Scientist: How does a minibinder grip a surface where exposed aromatic and aliphatic side chains lie among arginines, glutamines and acids? It has to cover the greasy parts without leaving the charges stranded. The target is an Rrf2 family transcriptional regulator from a Myxococcales bacterium.

Target sequence: MKISSRCRYAALALFDIAFHNDGQPTQVKQIAKRQNIPGRFLEQIFQDLRRAELVDGKRGRNGGYFLHRPPSEITLLDVIHATEGLIELGQDPKQESQAMAGTTPLESGHILLMAWDEVGQQISDIYATISLADLVEKAEQAGLSRTTPGYMYFI

Starting binder: GSKKLIKELMESSYSKEELAQGLEEVFDVMPDEWMEENGIDEDDSSEVIGKSKAARAMADAFFEVMDMDSEEFSPDDIKELLKNVIKNQ

This is the structural model for those sequences.
Amino acid sequence: MKISSRCRYAALALFDIAFHNDGQPTQVKQIAKRQNIPGRFLEQIFQDLRRAELVDGKRGRNGGYFLHRPPSEITLLDVIHATEGLIELGQDPKQESQAMAGTTPLESGHILLMAWDEVGQQISDIYATISLADLVEKAEQAGLSRTTPGYMYFI
Amino acid sequence: GSKKLIKELMESSYSKEELAQGLEEVFDVMPDEWMEENGIDEDDSSEVIGKSKAARAMADAFFEVMDMDSEEFSPDDIKELLKNVIKNQ
Repeated sequence: MKISSRCRYAALALFDIAFHNDGQPTQVKQIAKRQNIPGRFLEQIFQDLRRAELVDGKRGRNGGYFLHRPPSEITLLDVIHATEGLIELGQDPKQESQAMAGTTPLESGHILLMAWDEVGQQISDIYATISLADLVEKAEQAGLSRTTPGYMYFI
Repeated sequence: GSKKLIKELMESSYSKEELAQGLEEVFDVMPDEWMEENGIDEDDSSEVIGKSKAARAMADAFFEVMDMDSEEFSPDDIKELLKNVIKNQ
């Protein structure tokens, strides 16, 4: 299973807010610059993240996007759902739609669909165990430096 | 304009990097064109719904290109990638 670019950029954007600004309002242009993402495309990702209630917008000079929940409460599964939807994780073949259209006897094809749904659930459970707080901790252990110099400007 | 740039993208083959840059160039001009063409003030977010649909279609095309394993894109490939952009233009 391959993680989409949209999901990867969304995770990078959320991580950026969590790590560099403690979840506080961060301008899209700053995130785009740090993560090397085209800013206009990143705005579309933020619309998805806002719709999923992972971020909110704050207007004004010191505005930007901020985390809607603490980093410990935002998981990689949340990011996948916000950008990919459930069907892309569960592998929803056209046969599932046909099976739900009417009353049908139990068939071998339904057993395989049940098995694939179970695998999809287990994969989702794994993604649900990894939070933004876990990613911030990994970044700190790896020695990644924060780049918000205004607060960290000391002699 | 954006329609001309989109047409030009569909007339040649491009590498992934070249196509991604071309899509970015189109997206740099598209929002301003739609606001001007429709007489929309940039502060009237509800009136930019049409712009949002095309902007979303462009973003979808860009991310689709970034997700593909192909390193070369033919005119037919690009036309298929941009079909929803053209539809919402």

Colleague: All structures and outcomes here are computed predictions, unconfirmed by experiment. Initially, binder helices 2 and 4 lie against the target around its F41.

Scientist: What does A55V+R56F+D67E do to binder helix 4?

Colleague: A55 grazes target Q44, R56 pairs with target D48, and D67 contacts target S4 and hydrogen-bonds to K2 and S5. The variant ranks far lower, with no reliable pose. Losing a salt bridge or lengthening a closely fitted acid could be responsible.

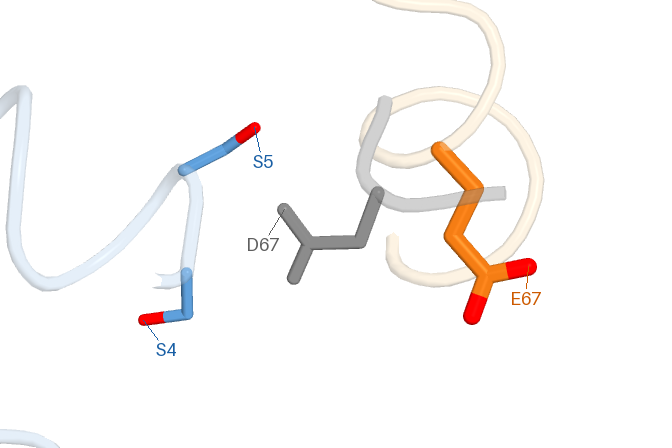
D67E laid onto the earlier pose near target S4 and S5, with the old side chain gray, the new one orange and target residues blue. Dashes in these pictures mark polar contacts in a single prediction; the description keeps to bonds found in a majority of the models.

Scientist: And F27W+F63M+D67S?

Colleague: F27 rests on target R40, F41 and Q44; F63 sits among target S5, R6, Y9, F41 and I45; D67 holds target S5. The modelled interface deteriorates, and the binder's placement becomes uncertain. Methionine may fill the space less well than a ring, though either other edit could contribute.

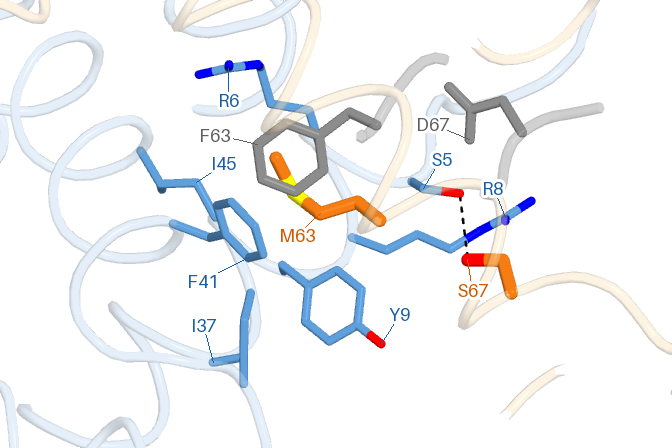
F63M and D67S with target residues including S5, R6, Y9, F41 and I45.

Scientist: What about L23E+D67E?

Colleague: L23, in helix 2, just reaches target F41, while D67 bonds to the side chain and backbone of target S5. This pair is predicted to diminish binding greatly. No dependable pose emerges, but a charge beside a hydrophobic patch is a plausible cost.

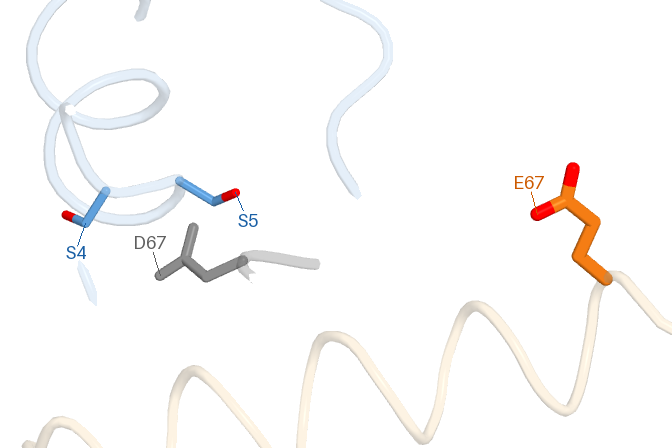
D67E overlaid on the earlier pose beside target S4 and S5.

Scientist: Suppose the combination is L23Y+F62P+D67E?

Colleague: Besides those same positions, it changes F62, which covers target P38 and F41. It is computed to be strongly unfavorable, without a credible complex. Proline probably disrupts helix 4. D67E keeps appearing in steep losses, but never alone.

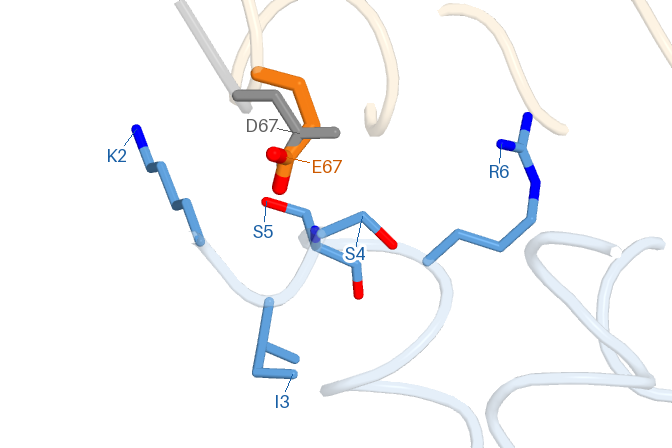
D67E placed on the earlier pose, with target K2, I3, S4, S5 and R6.

Scientist: How does F27Q+F63L fare?

Colleague: Both original rings touch target F41, and F63 also meets target Y9 and I45. The modelled interface deteriorates sharply, leaving no trustworthy contacts. Polar glutamine and smaller leucine presumably sacrifice nonpolar coverage.

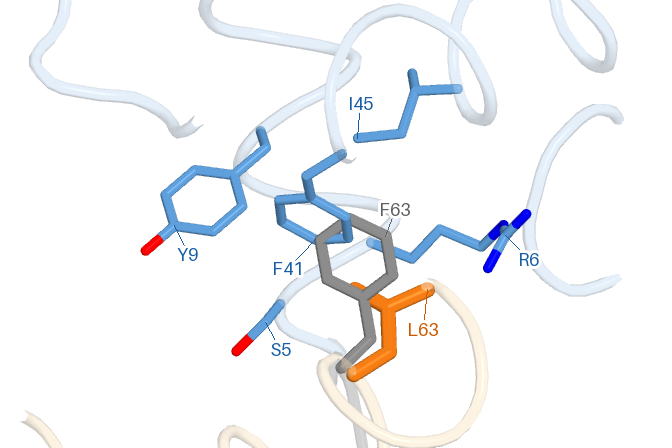
F63L among target S5, R6, Y9, F41 and I45.

Scientist: And D28P+D67T?

Colleague: D28, in helix 2, forms a salt bridge with target R40, and D67 lies against target S4 and S5. The variant ranks far lower and has no settled pose, so the start remains the incumbent. Proline may distort the helix, and threonine may not reproduce aspartate's hydrogen bonds.

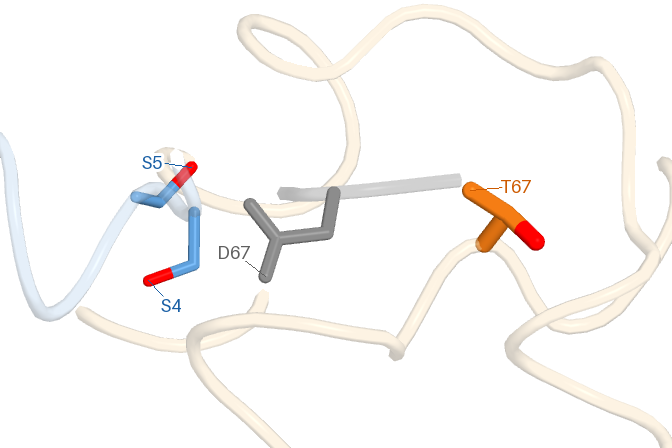
D67T superimposed on the earlier pose near target S4 and S5.

Scientist: What happens with S46A+F62Y?

Colleague: S46, in helix 3, has no persistent target contact, while F62 lies on target P38 and F41. The modelled interface improves, making this the incumbent. Y62 keeps target F41, which binder E24 now also touches, and A46 makes no lasting contact. Alanine may stabilize its helix while tyrosine preserves aromatic packing, but their effects cannot be separated.

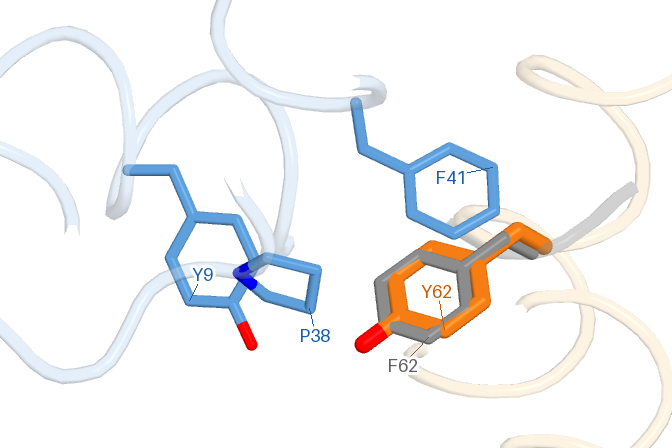
F62Y beside target Y9, P38 and F41.

Scientist: From there, F27A+M35L+Q89L?

Colleague: F27 contacts target R40, F41 and Q44. M35, also in helix 2, touches target R40 and makes backbone hydrogen bonds with Q44 and Q47. Terminal Q89 has no regular partner. The set is predicted to boost binding and is carried forward. A27 still touches target R40 and F41, neither leucine engages steadily, and binder Y62 gains target P38. The ring at 27 seems dispensable here, though the contacts don't clearly explain the gain.

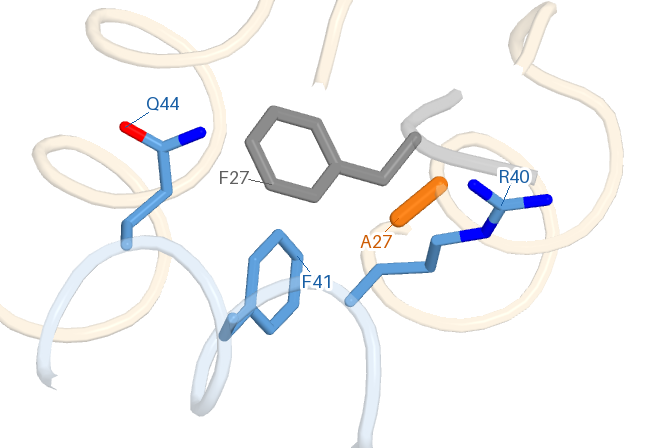
F27A with target R40, F41 and Q44.

Scientist: What of D32Y+R56G?

Colleague: D32, in helix 2, pairs with target R40. R56 pairs with target D48 and bonds to the Q44 backbone, although target R6 and R51 are close by. The variant ranks lower. Y32 finds no stable partner and G56 only brushes target Q44, so the lost salt bridges are a likely cause.

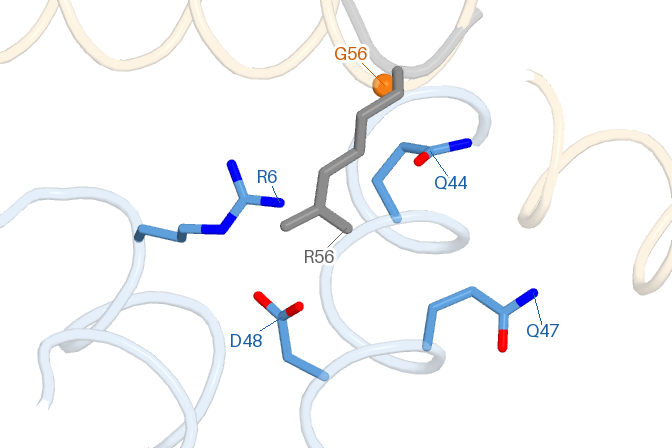
R56G near target R6, Q44, Q47 and D48.

Scientist: And L35M+R56M?

Colleague: L35 has no consistent contact, while R56 has that bridge to target D48. This is computed to be unfavorable. M35 stays unengaged and M56 scarcely reaches target Q44, although binder D67 gains a backbone hydrogen bond with target K2. Both replacements of R56 here suggest that its bridge outweighs the nearby repulsion, but neither isolates it.

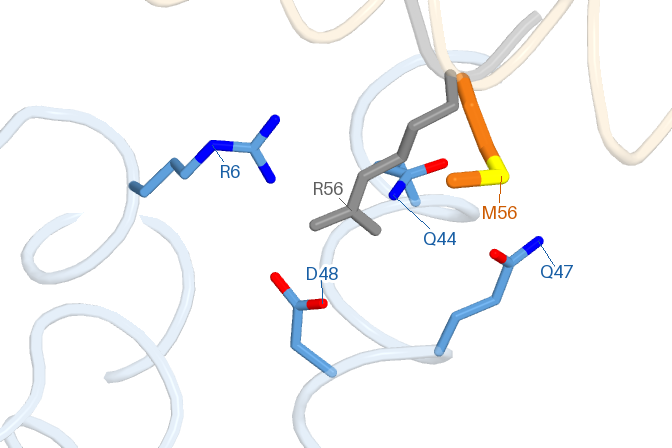
R56M with target R6, Q44, Q47 and D48.

Scientist: How about V48H+A55L?

Colleague: V48, in helix 3, lacks a steady partner, and A55 only skims target Q44. The variant ranks higher and becomes the incumbent. L55 leans on target R40 and Q44, while H48 remains unengaged. Leucine's longer reach may fill a gap, though histidine could act indirectly.

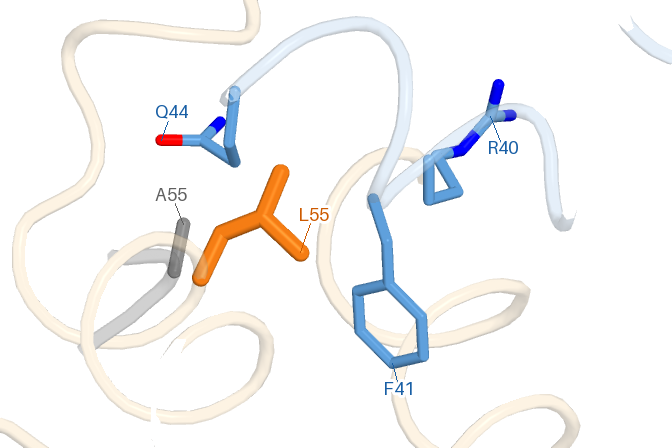
A55L beside target R40, F41 and Q44.

Scientist: What does D28N+P31V do?

Colleague: Both sit in helix 2, where D28 now only grazes target R40 and P31 rests against it. The modelled interface improves, and both edits stay. N28 and V31 keep those contacts. Elsewhere, binder E42 gains a salt bridge to target R40, and binder S45 hydrogen-bonds to target R40 and E43. In exchange, binder A27 loses target R40, while binder L55 and R56 lose their contacts with target Q44. Removing proline may relax the helix and let helix 3 settle closer.

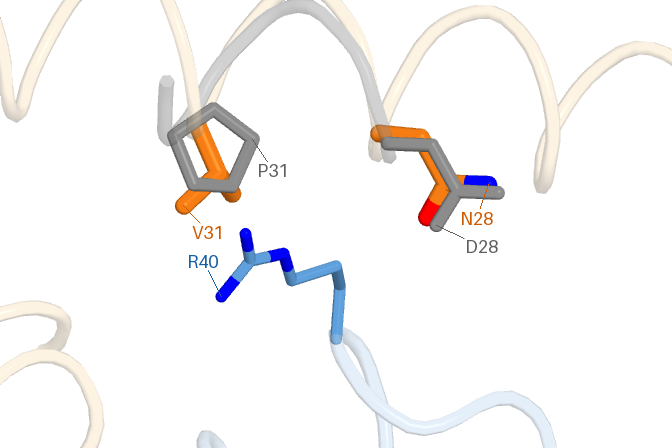
P31V and D28N around target R40.

Scientist: And M58E+Y62Q?

Colleague: From helix 4, M58 touches target F41, and Y62 covers target P38 and F41. The pair is predicted to diminish binding severely, with no reliable placement. Polar side chains probably make a poor cover for this hydrophobic patch.

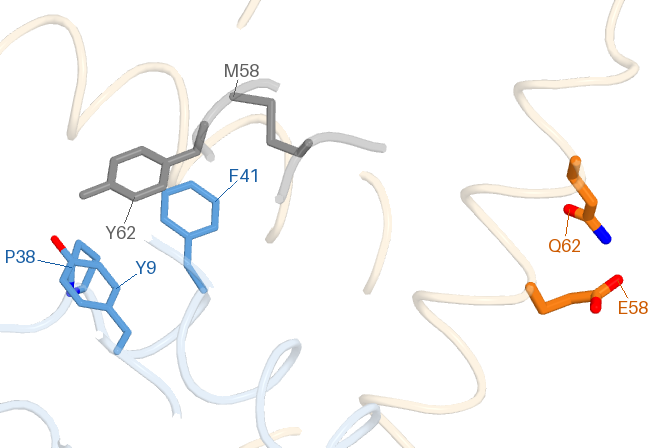
Y62Q and M58E laid onto the earlier pose near target Y9, P38 and F41.

Scientist: What about E24V+E47Y?

Colleague: E24, in helix 2, lies against target P38, and E47, in helix 3, forms a salt bridge with target R59. The variant ranks far lower, and its pose is uncertain. Tyrosine cannot replace that charge and valine suits helices less well, so either might be responsible.

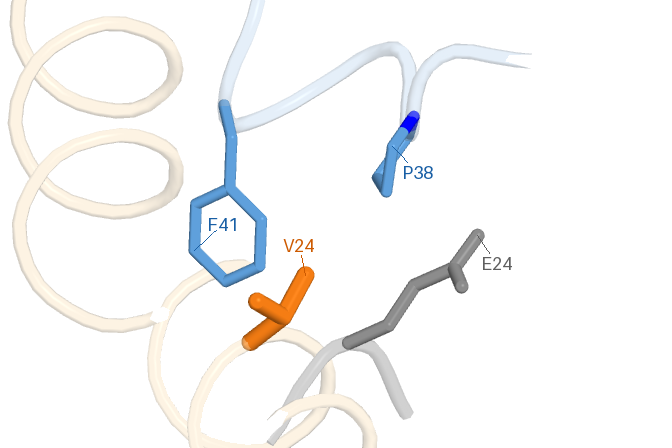
E24V overlaid on the earlier pose by target P38 and F41.

Scientist: And D44Y+G50T?

Colleague: In helix 3, D44 hydrogen-bonds to the backbone of target G60, and G50 lightly touches target Q44 and Q47. The result is computed to be highly unfavorable. T50 meets target E43 and bonds to Q47, but Y44 has no lasting contact. Binder D32 loses its bridge to target R40, and binder S45 its bonds to target R40 and E43. Added bulk may displace the helix from that polar network.

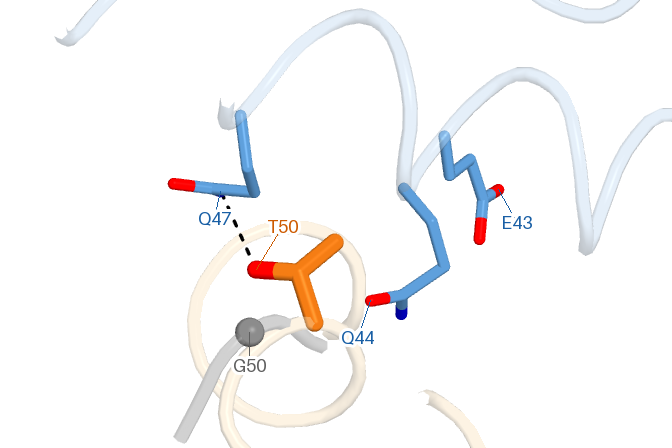
G50T with target E43, Q44 and Q47.

Scientist: Which design is best overall?

Colleague: The incumbent carrying F27A+D28N+P31V+M35L+S46A+V48H+A55L+F62Y+Q89L. It ranks far higher than the start, and its interface is confidently predicted.

Final binder: GSKKLIKELMESSYSKEELAQGLEEVANVMVDEWLEENGIDEDDSAEHIGKSKALRAMADAYFEVMDMDSEEFSPDDIKELLKNVIKNL

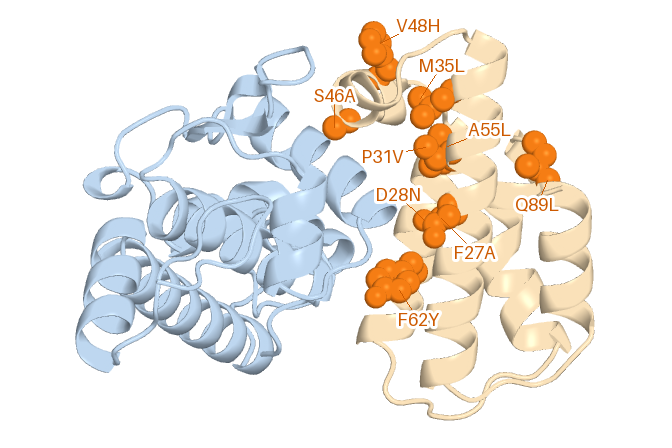
The final complex, with the target pale blue, the binder pale orange and side chains that differ from the start as orange spheres.

Scientist: So what does this target want from a binder?

Colleague: The predictions favor a nonpolar cover over target F41, supplied by binder A27, M58, A59 and aromatic rings at 62 and 63. Around it they favor complementary charges: binder D32 and E42 for target R40, E47 for target R59, D60 for target R6, D69 for target K2, and R56 for target D48. Short polar side chains provide hydrogen bonds, from binder D44 to target G60, S45 to target R40 and E43, and D67 to target S5.

Because the edits come in groups, the lesson at each position is an inference. Still, the predictions argue against putting proline into contact helices, making the hydrophobic cover polar, removing paired charges, replacing D67, or adding bulk at binder positions 44 and 50.